The target is the electron transporter SenC from Ramlibacter. The site is a mostly helical surface, with P37, S38, A41, V44 and R45 in one stretch and I74, A77, Y78, R80, T81 and F82 in another, beside a loop running from A30 to S33.

Here is the target sequence: MLVNQDNVPVRFYEDLVRGRHVIAINFMYAQCSDICPSTTANLVRVQALLGERLGREVRMASISVDPERDTPNILKAYARTFGARSGWQFFTGRSKDITRLRRHLGAFERDPELDRDKTQHTGMVVYGNESRGRWGRVSALADPQRIFESITRWA

And here is the starting design, a helical minibinder of 88 residues: NSSKNVKDFENVKIKLAAFVFSLFVKFQDYLGDKEAEKIEELLQSLEGIEKAAELLLKVLEKHNADKKEIEKLREMFKQYIELKKKNQ

Computed backbone of the complex, before any changes:
Amino acid sequence: MLVNQDNVPVRFYEDLVRGRHVIAINFMYAQCSDICPSTTANLVRVQALLGERLGREVRMASISVDPERDTPNILKAYARTFGARSGWQFFTGRSKDITRLRRHLGAFERDPELDRDKTQHTGMVVYGNESRGRWGRVSALADPQRIFESITRWA
Amino acid sequence: NSSKNVKDFENVKIKLAAFVFSLFVKFQDYLGDKEAEKIEELLQSLEGIEKAAELLLKVLEKHNADKKEIEKLREMFKQYIELKKKNQ
Repeated sequence: MLVNQDNVPVRFYEDLVRGRHVIAINFMYAQCSDICPSTTANLVRVQALLGERLGREVRMASISVDPERDTPNILKAYARTFGARSGWQFFTGRSKDITRLRRHLGAFERDPELDRDKTQHTGMVVYGNESRGRWGRVSALADPQRIFESITRWA
Repeated sequence: NSSKNVKDFENVKIKLAAFVFSLFVKFQDYLGDKEAEKIEELLQSLEGIEKAAELLLKVLEKHNADKKEIEKLREMFKQYIELKKKNQ
């Protein structure tokens, strides 16, 4: 359903969620100049705090809400700019698949006009450990230490 | 505070890089092939962000692109430069 920054097809549940790790998910897009600079800065810090746990106990997934413009190559450049390590992947895909996933994870607005505003979907991190049946949310604009503590609670 | 200054500088550098990246993608049509290739190369890491910001500002100002975005980029770049000096 999704395609990562290396143009590899990835199934959301089977490849990202299923397993004994924590998956931490946020939404972004490359042209986001308002909130994403701050949320990206937070996630870079969370990556540093995770250290070797990233790619082992914790995986990070950033999912584009602008798949028409965010090609795998654009997301690869984004990942490279910020030094994303292998445990932090960036995803694009079909608009329908992204919208369905976004709504499933609770990143939607009831007003259709607001829901079409891509900036409305970039302010949270959804995290969970499926093998333990534990899921939660934290503001992507929270202090990076708070985000780190939230996503490692169930690891 | 040396530790706080390092964190502030890294935070501002990352925010500047994300903002530069967003404007680069948004305003690609204003860039010639040479300019686009140069900025792309500079954006492969945080180390190139200073020069990427300078070049992008120059291009956007020349084409009188979105005044609000240009002014925000100037402000962020100024803040980056000030914090860079405090750290070294």

All the structures and binding effects are computed rather than measured, so they may be mistaken.

We begin with S45G, at a binder loop serine that only grazes the target's R80 and T81. This mutation yields a tighter predicted binder. Glycine makes the same light contacts, so the gain may come from its freedom to adopt backbone angles that serine disfavors. This becomes our working design.

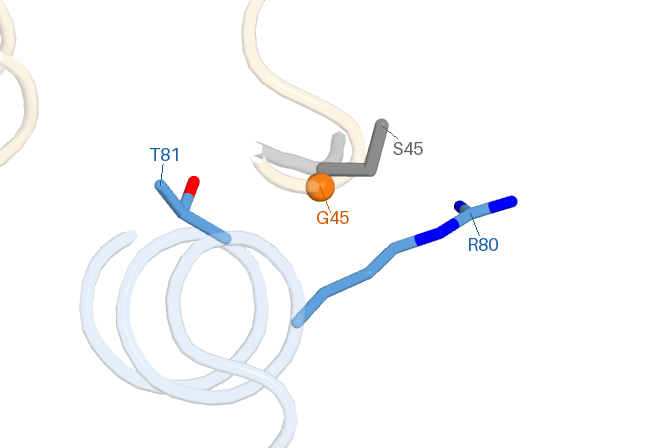
S45G beside the target's R80 and T81, with the old side chain gray, the new one orange and target residues blue. In every panel, a dashed line is a polar contact in that particular model; only those that persist from model to model count as bonds in the text.

Next we combine N11I, A18M, K26Y and G45T. In the binder's first helix, N11 brushes the target's A41, A18 sits against its P37 and F82, and K26 against its Q31; loop residue G45 skims R80 and T81. Predicted binding goes down sharply, and the binder cannot be placed reliably. Crowding at 18 is plausible, but no single mutation can be blamed.

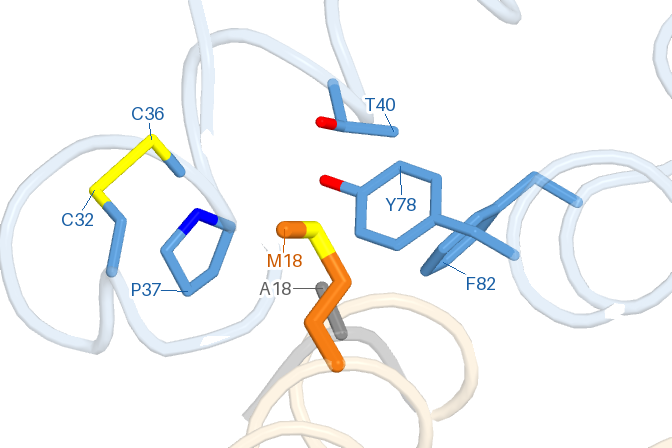
A18M among the target's P37, T40, Y78 and F82.

Now take A18R, L43A, Q44R and E69Q. Besides A18's contacts, the binder's L43 makes a backbone hydrogen bond to the target's T81, Q44 leans on its R80, and E69 hydrogen-bonds to its S33. The prediction is strongly unfavorable, again with no dependable placement. One arginine may be awkward to bury at 18, and the other may repel the target's R80.

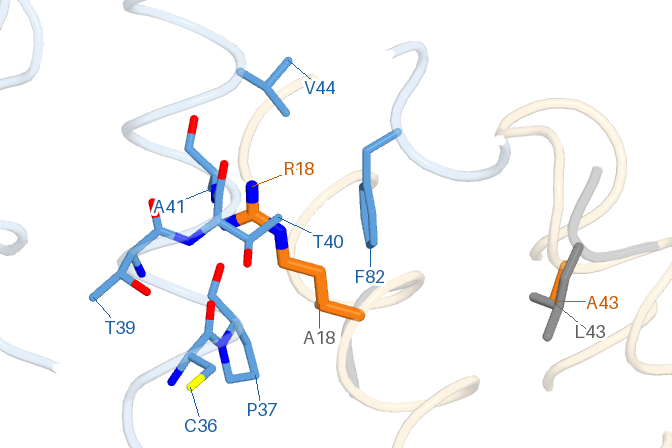
A18R and L43A, overlaid on the earlier complex, near the target's P37, T40 and F82.

N11D on its own puts a charge where the binder just reaches the target's A41. The computed call is no real change. Aspartate touches as lightly as asparagine, suggesting a tolerant edge position, while the binder's K15 picks up contact with A41. We keep the working design.

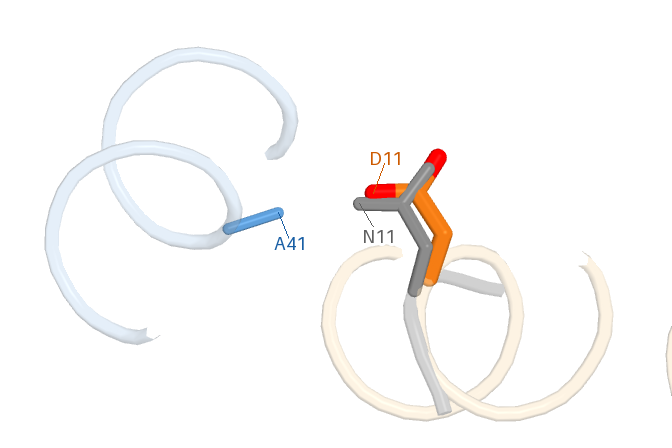
N11D next to the target's A41.

Consider A18L, F21Y, K26Q and Q44N. The binder's F21, in the first helix, nestles among the target's A30, A77 and Y78, while A18, K26 and Q44 meet P37 and F82, Q31, and R80 respectively. Predicted binding strength shrinks greatly, and no trustworthy arrangement emerges. Added bulk at 18 or a hydroxyl at 21 could disturb a close nonpolar fit.

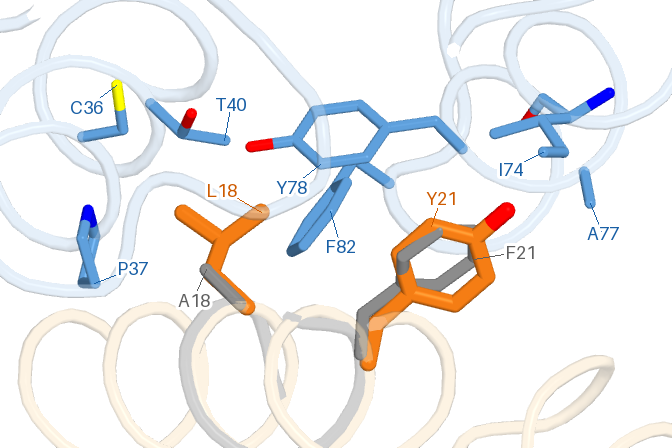
F21Y and A18L, overlaid on the earlier complex, near the target's P37, A77, Y78 and F82.

The next design carries A18Y, G45T, L46S and K72S. Alongside the familiar A18 and G45, the binder's L46 rests on the target's F82, and K72 hydrogen-bonds to the backbone of its S33. The result is a much looser binder in the prediction. Tyrosine reaches the target's C36, P37, T40, Y78 and F82 and bonds to the Y29 backbone, but binder positions 45, 46 and 72 all let go. Extra contacts in one place apparently don't offset losses elsewhere.

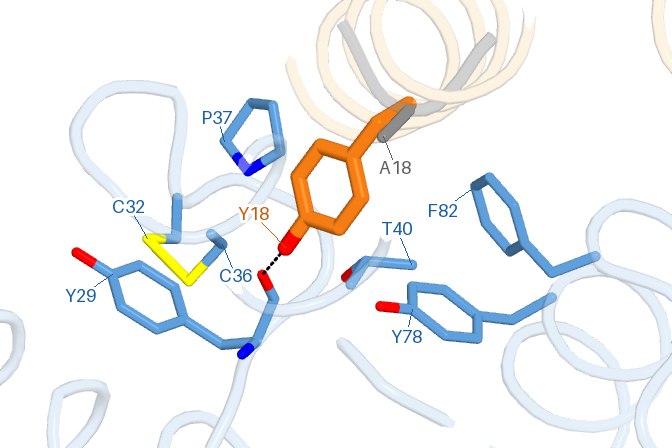
A18Y among the target's Y29, C36, P37, T40, Y78 and F82.

With G45L we look at the loop glycine alone, lying lightly against the target's R80 and T81. Modelled binding goes down. Leucine finds no lasting partner, and its binder neighbor L46 loses the target's F82. Since glycine outperforms both serine and leucine, this loop probably does best without a side chain here.

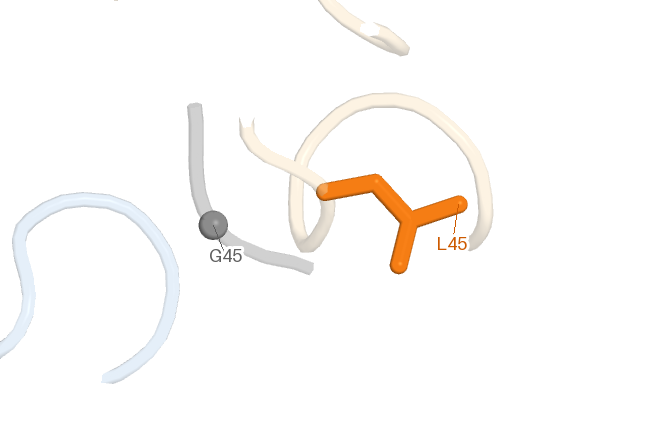
G45L, with the old binder overlaid on the new complex and no target residue close enough to draw.

Then come K7L, A18L, F19Y and S22T, all in the first helix. The binder's K7 sits near the like-charged target R45, A18 meets P37 and F82, F19 meets S33, and S22 meets Q31 and S33. The predicted effect is heavily unfavorable. L18 adds the target's T40 and Y78, and T22 bonds to its A30 backbone, yet binder I14 and A17 lose F82, and K15 loses P37. Larger side chains may be propping the helix away from the surface.

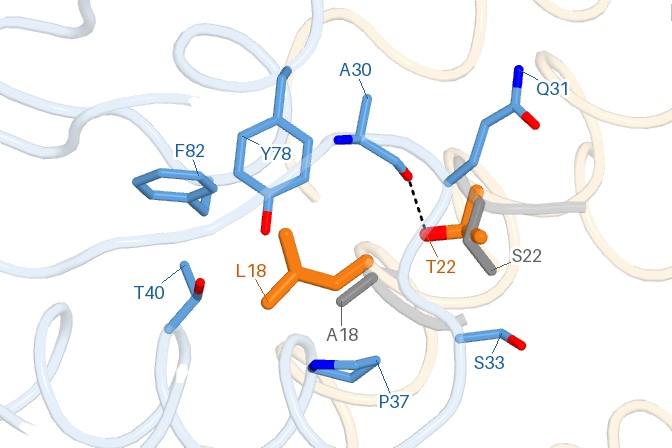
A18L and S22T with the target's A30, Q31, S33, P37 and F82.

Of N5K, G32S, Q44E and L83M, only the binder's Q44 starts with a steady target contact, against R80. The computed call is essentially no change. Glutamate merely grazes that arginine and the other three stay clear of the target, so an opposite charge nearby seems no guarantee of a gain.

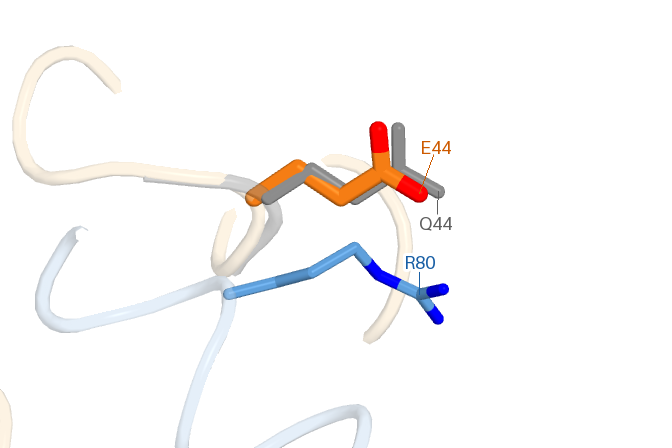
Q44E beside the target's R80.

F21M removes the binder's aromatic ring from among the target's A30, A77 and Y78. Expected binding strength shrinks dramatically. Methionine keeps A77 and Y78 but loses A30, which the binder's V25 now touches. This mutation stands alone, so the loss belongs to it; a flexible chain probably cannot fill the space as a flat, rigid ring does.

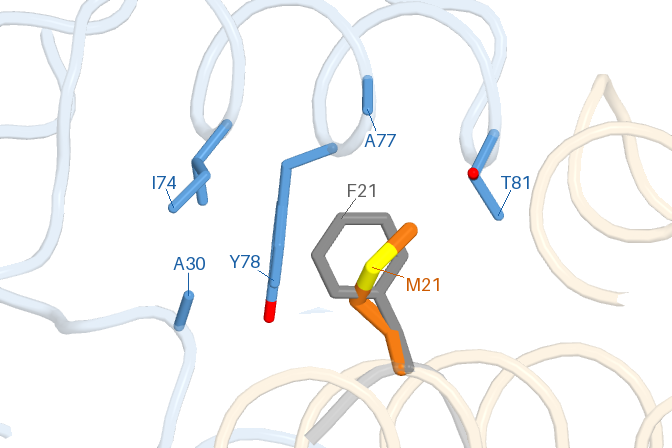
F21M among the target's A30, I74, A77, Y78 and T81.

Q44N shortens the binder's loop side chain that lies along the target's R80. It yields a binder predicted to be about equivalent to the working design. Asparagine keeps the contact and adds a hydrogen bond, perhaps worth little where water competes for the same partners.

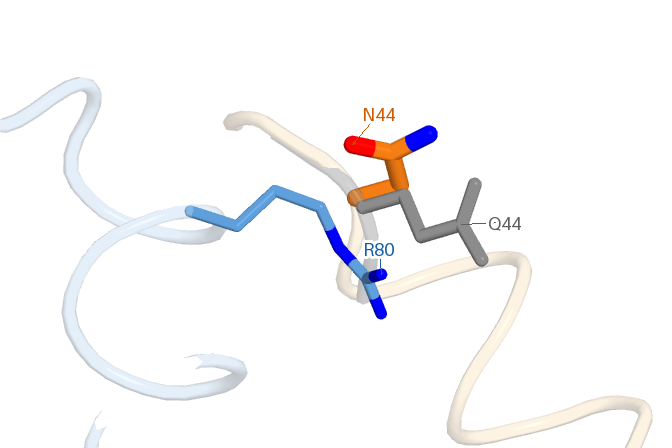
Q44N beside the target's R80.

Now we try I14L, Q28L, Q44D and L60M. The binder's I14 covers the target's A41, V44 and F82, Q44 lies against R80, and Q28 and L60 have no steady contact. Predicted binding goes up. L14 keeps the same partners, L28 brushes the target's I74, and D44 lightly meets R80. Binder G45 gains a backbone-to-backbone hydrogen bond with R80 and E40 settles against A77, though L46 loses F82 and E69 its bond to S33. A better-seated loop may be the reason, but the credit is shared, and all four mutations enter the working design.

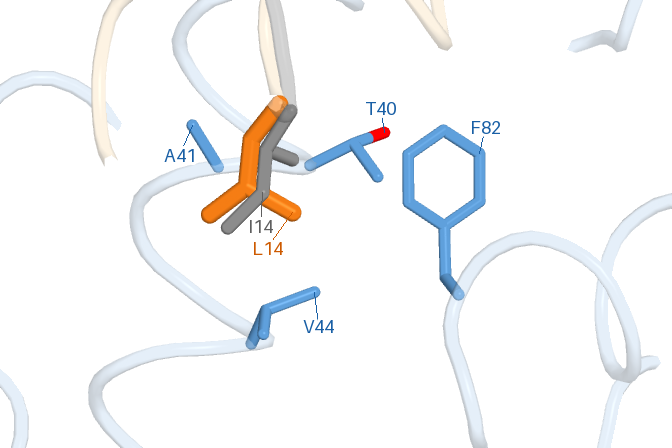
I14L against the target's T40, A41, V44 and F82.

To that we add N11D, V12F, E40L and E47K. The binder's E40, in the second helix, touches the target's A77 and forms a salt bridge with R80; N11 grazes A41, and V12 and E47 make no steady contact. The prediction is favorable. L40 keeps A77 without the salt bridge, and D11 also brushes the target's R45. Binder V25 gains A30, and L43 and L46 now rest on T81, although L43's hydrogen bond goes. Improved nonpolar packing may outweigh the lost polar links. We carry all four forward.

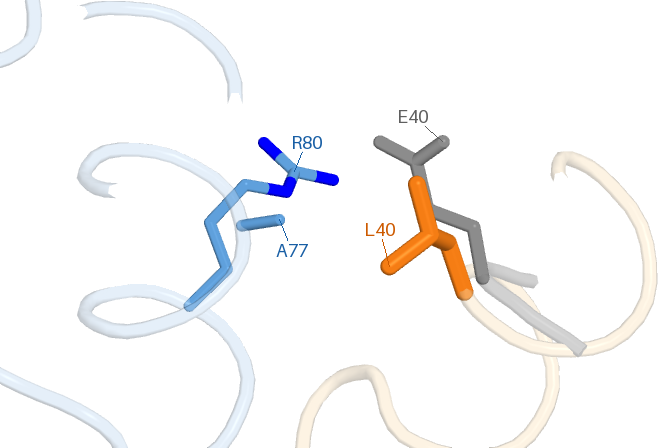
E40L near the target's A77 and R80.

Next are E10D, F21W, V25H and L40E. The binder's E10 skims the target's R45, F21 contacts A30, A77, Y78 and now T81, V25 covers A30 and Q31, and L40 meets A77. The computed call is a large loss. W21 gives up A30 and E40 hardly reaches A77. H25 adds I74 and a backbone hydrogen bond to Q31, but binder L14, K15 and L43 lose F82, P37 and T81 respectively. The larger rings may shift the whole helix.

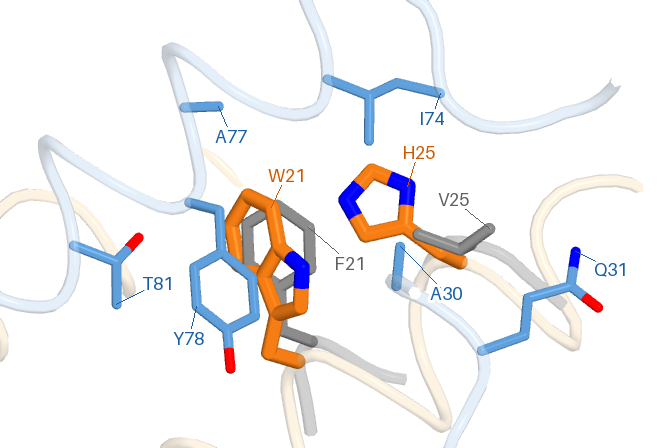
F21W and V25H with the target's A30, Q31, I74, A77, Y78 and T81.

D33K reverses a charge in the binder's second helix, at a position with no steady target contact. Predicted binding strength persists at about the same level. Lysine finds no partner either, which likely explains the indifference, and we leave it behind.

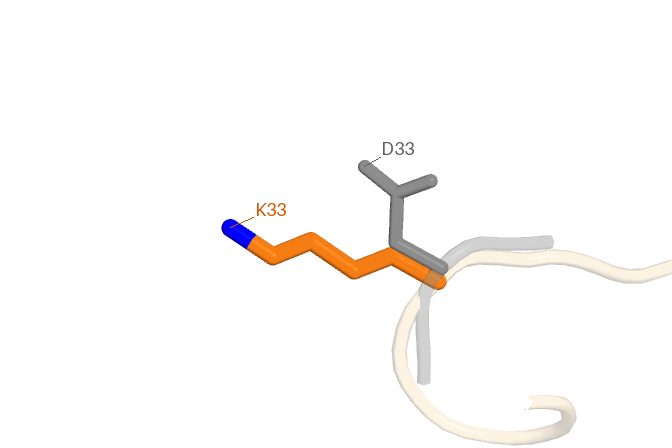
D33K, with no target residue near enough to draw.

Consider F21Y, F24M, L40I and L43S. With the binder's F21 in its usual hollow, F24 brushes the target's I74, L40 meets A77 and L43 meets T81. Together these yield a far looser predicted binder, with no reliable placement. Polar groups at 21 and 43 could spoil the nonpolar face, though we cannot separate the four effects.

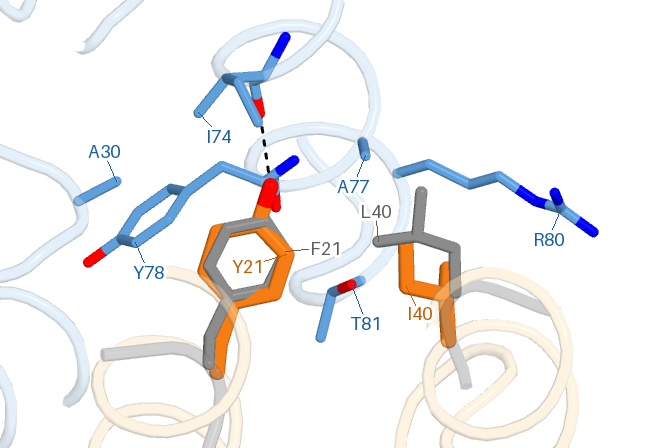
F21Y and L40I, overlaid on the earlier complex, near the target's A30, A77, Y78, R80 and T81.

We turn to K7E, D11N, K15L and Q79K. The binder's K7 now has a backbone hydrogen bond with the target's R45, D11 grazes A41 and R45, K15 lies across P37 and S38, and Q79 has no steady contact. Modelled binding stays roughly put. E7 only brushes R45, while N11 and L15 keep the same partners, suggesting that lysine at 15 contributes mainly through its hydrocarbon stem. These mutations are not kept.

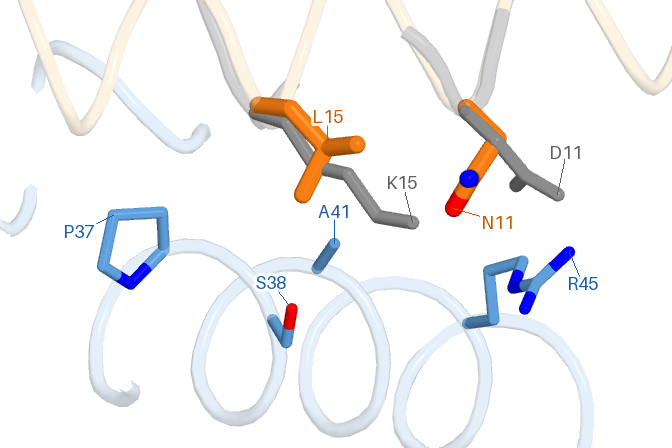
K15L and D11N near the target's P37, S38, A41 and R45.

The best design overall therefore carries S45G, then I14L, Q28L, Q44D and L60M, then N11D, V12F, E40L and E47K. It is predicted to bind far better than the start, with a confidently modelled interface.

Its sequence is: NSSKNVKDFEDFKLKLAAFVFSLFVKFLDYLGDKEAEKILELLDGLKGIEKAAELLLKVMEKHNADKKEIEKLREMFKQYIELKKKNQ

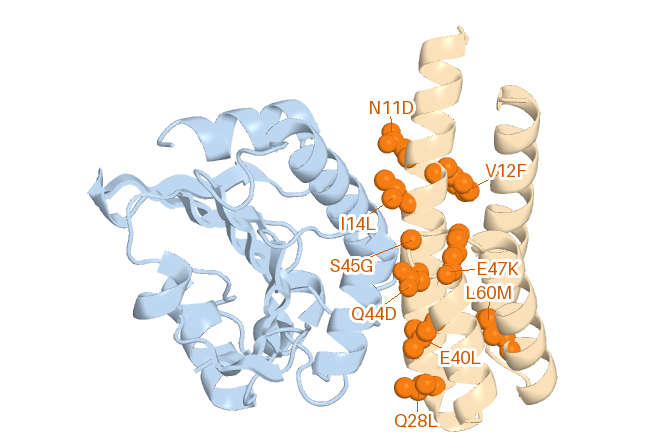
The final complex, with the target pale blue, the binder pale orange and the side chains that differ from the start as orange spheres.

So what does this target want? The predictions favor a closely seated first helix, with binder L14 over the target's A41, V44 and F82, small alanines at 17 and 18 against F82, and phenylalanine at 21 among A30, A77, Y78 and T81. Binder F19, S22, V25 and K26 line the target's A30 to S33 loop.

Alongside, they favor leucines at binder positions 40, 43 and 46 against the target's A77 and T81, and glycine at 45, whose backbone bonds to R80. Aspartate at 44 ends up in a salt bridge with R80, although other polar residues seem tolerated there, and positions 11 and 33 look forgiving.

They argue against replacing the binder's F21, adding a side chain at 45, or enlarging A18, with the caution that A18 never changes alone. Above all, they favor preserving the fit across the whole site over collecting extra contacts at one spot.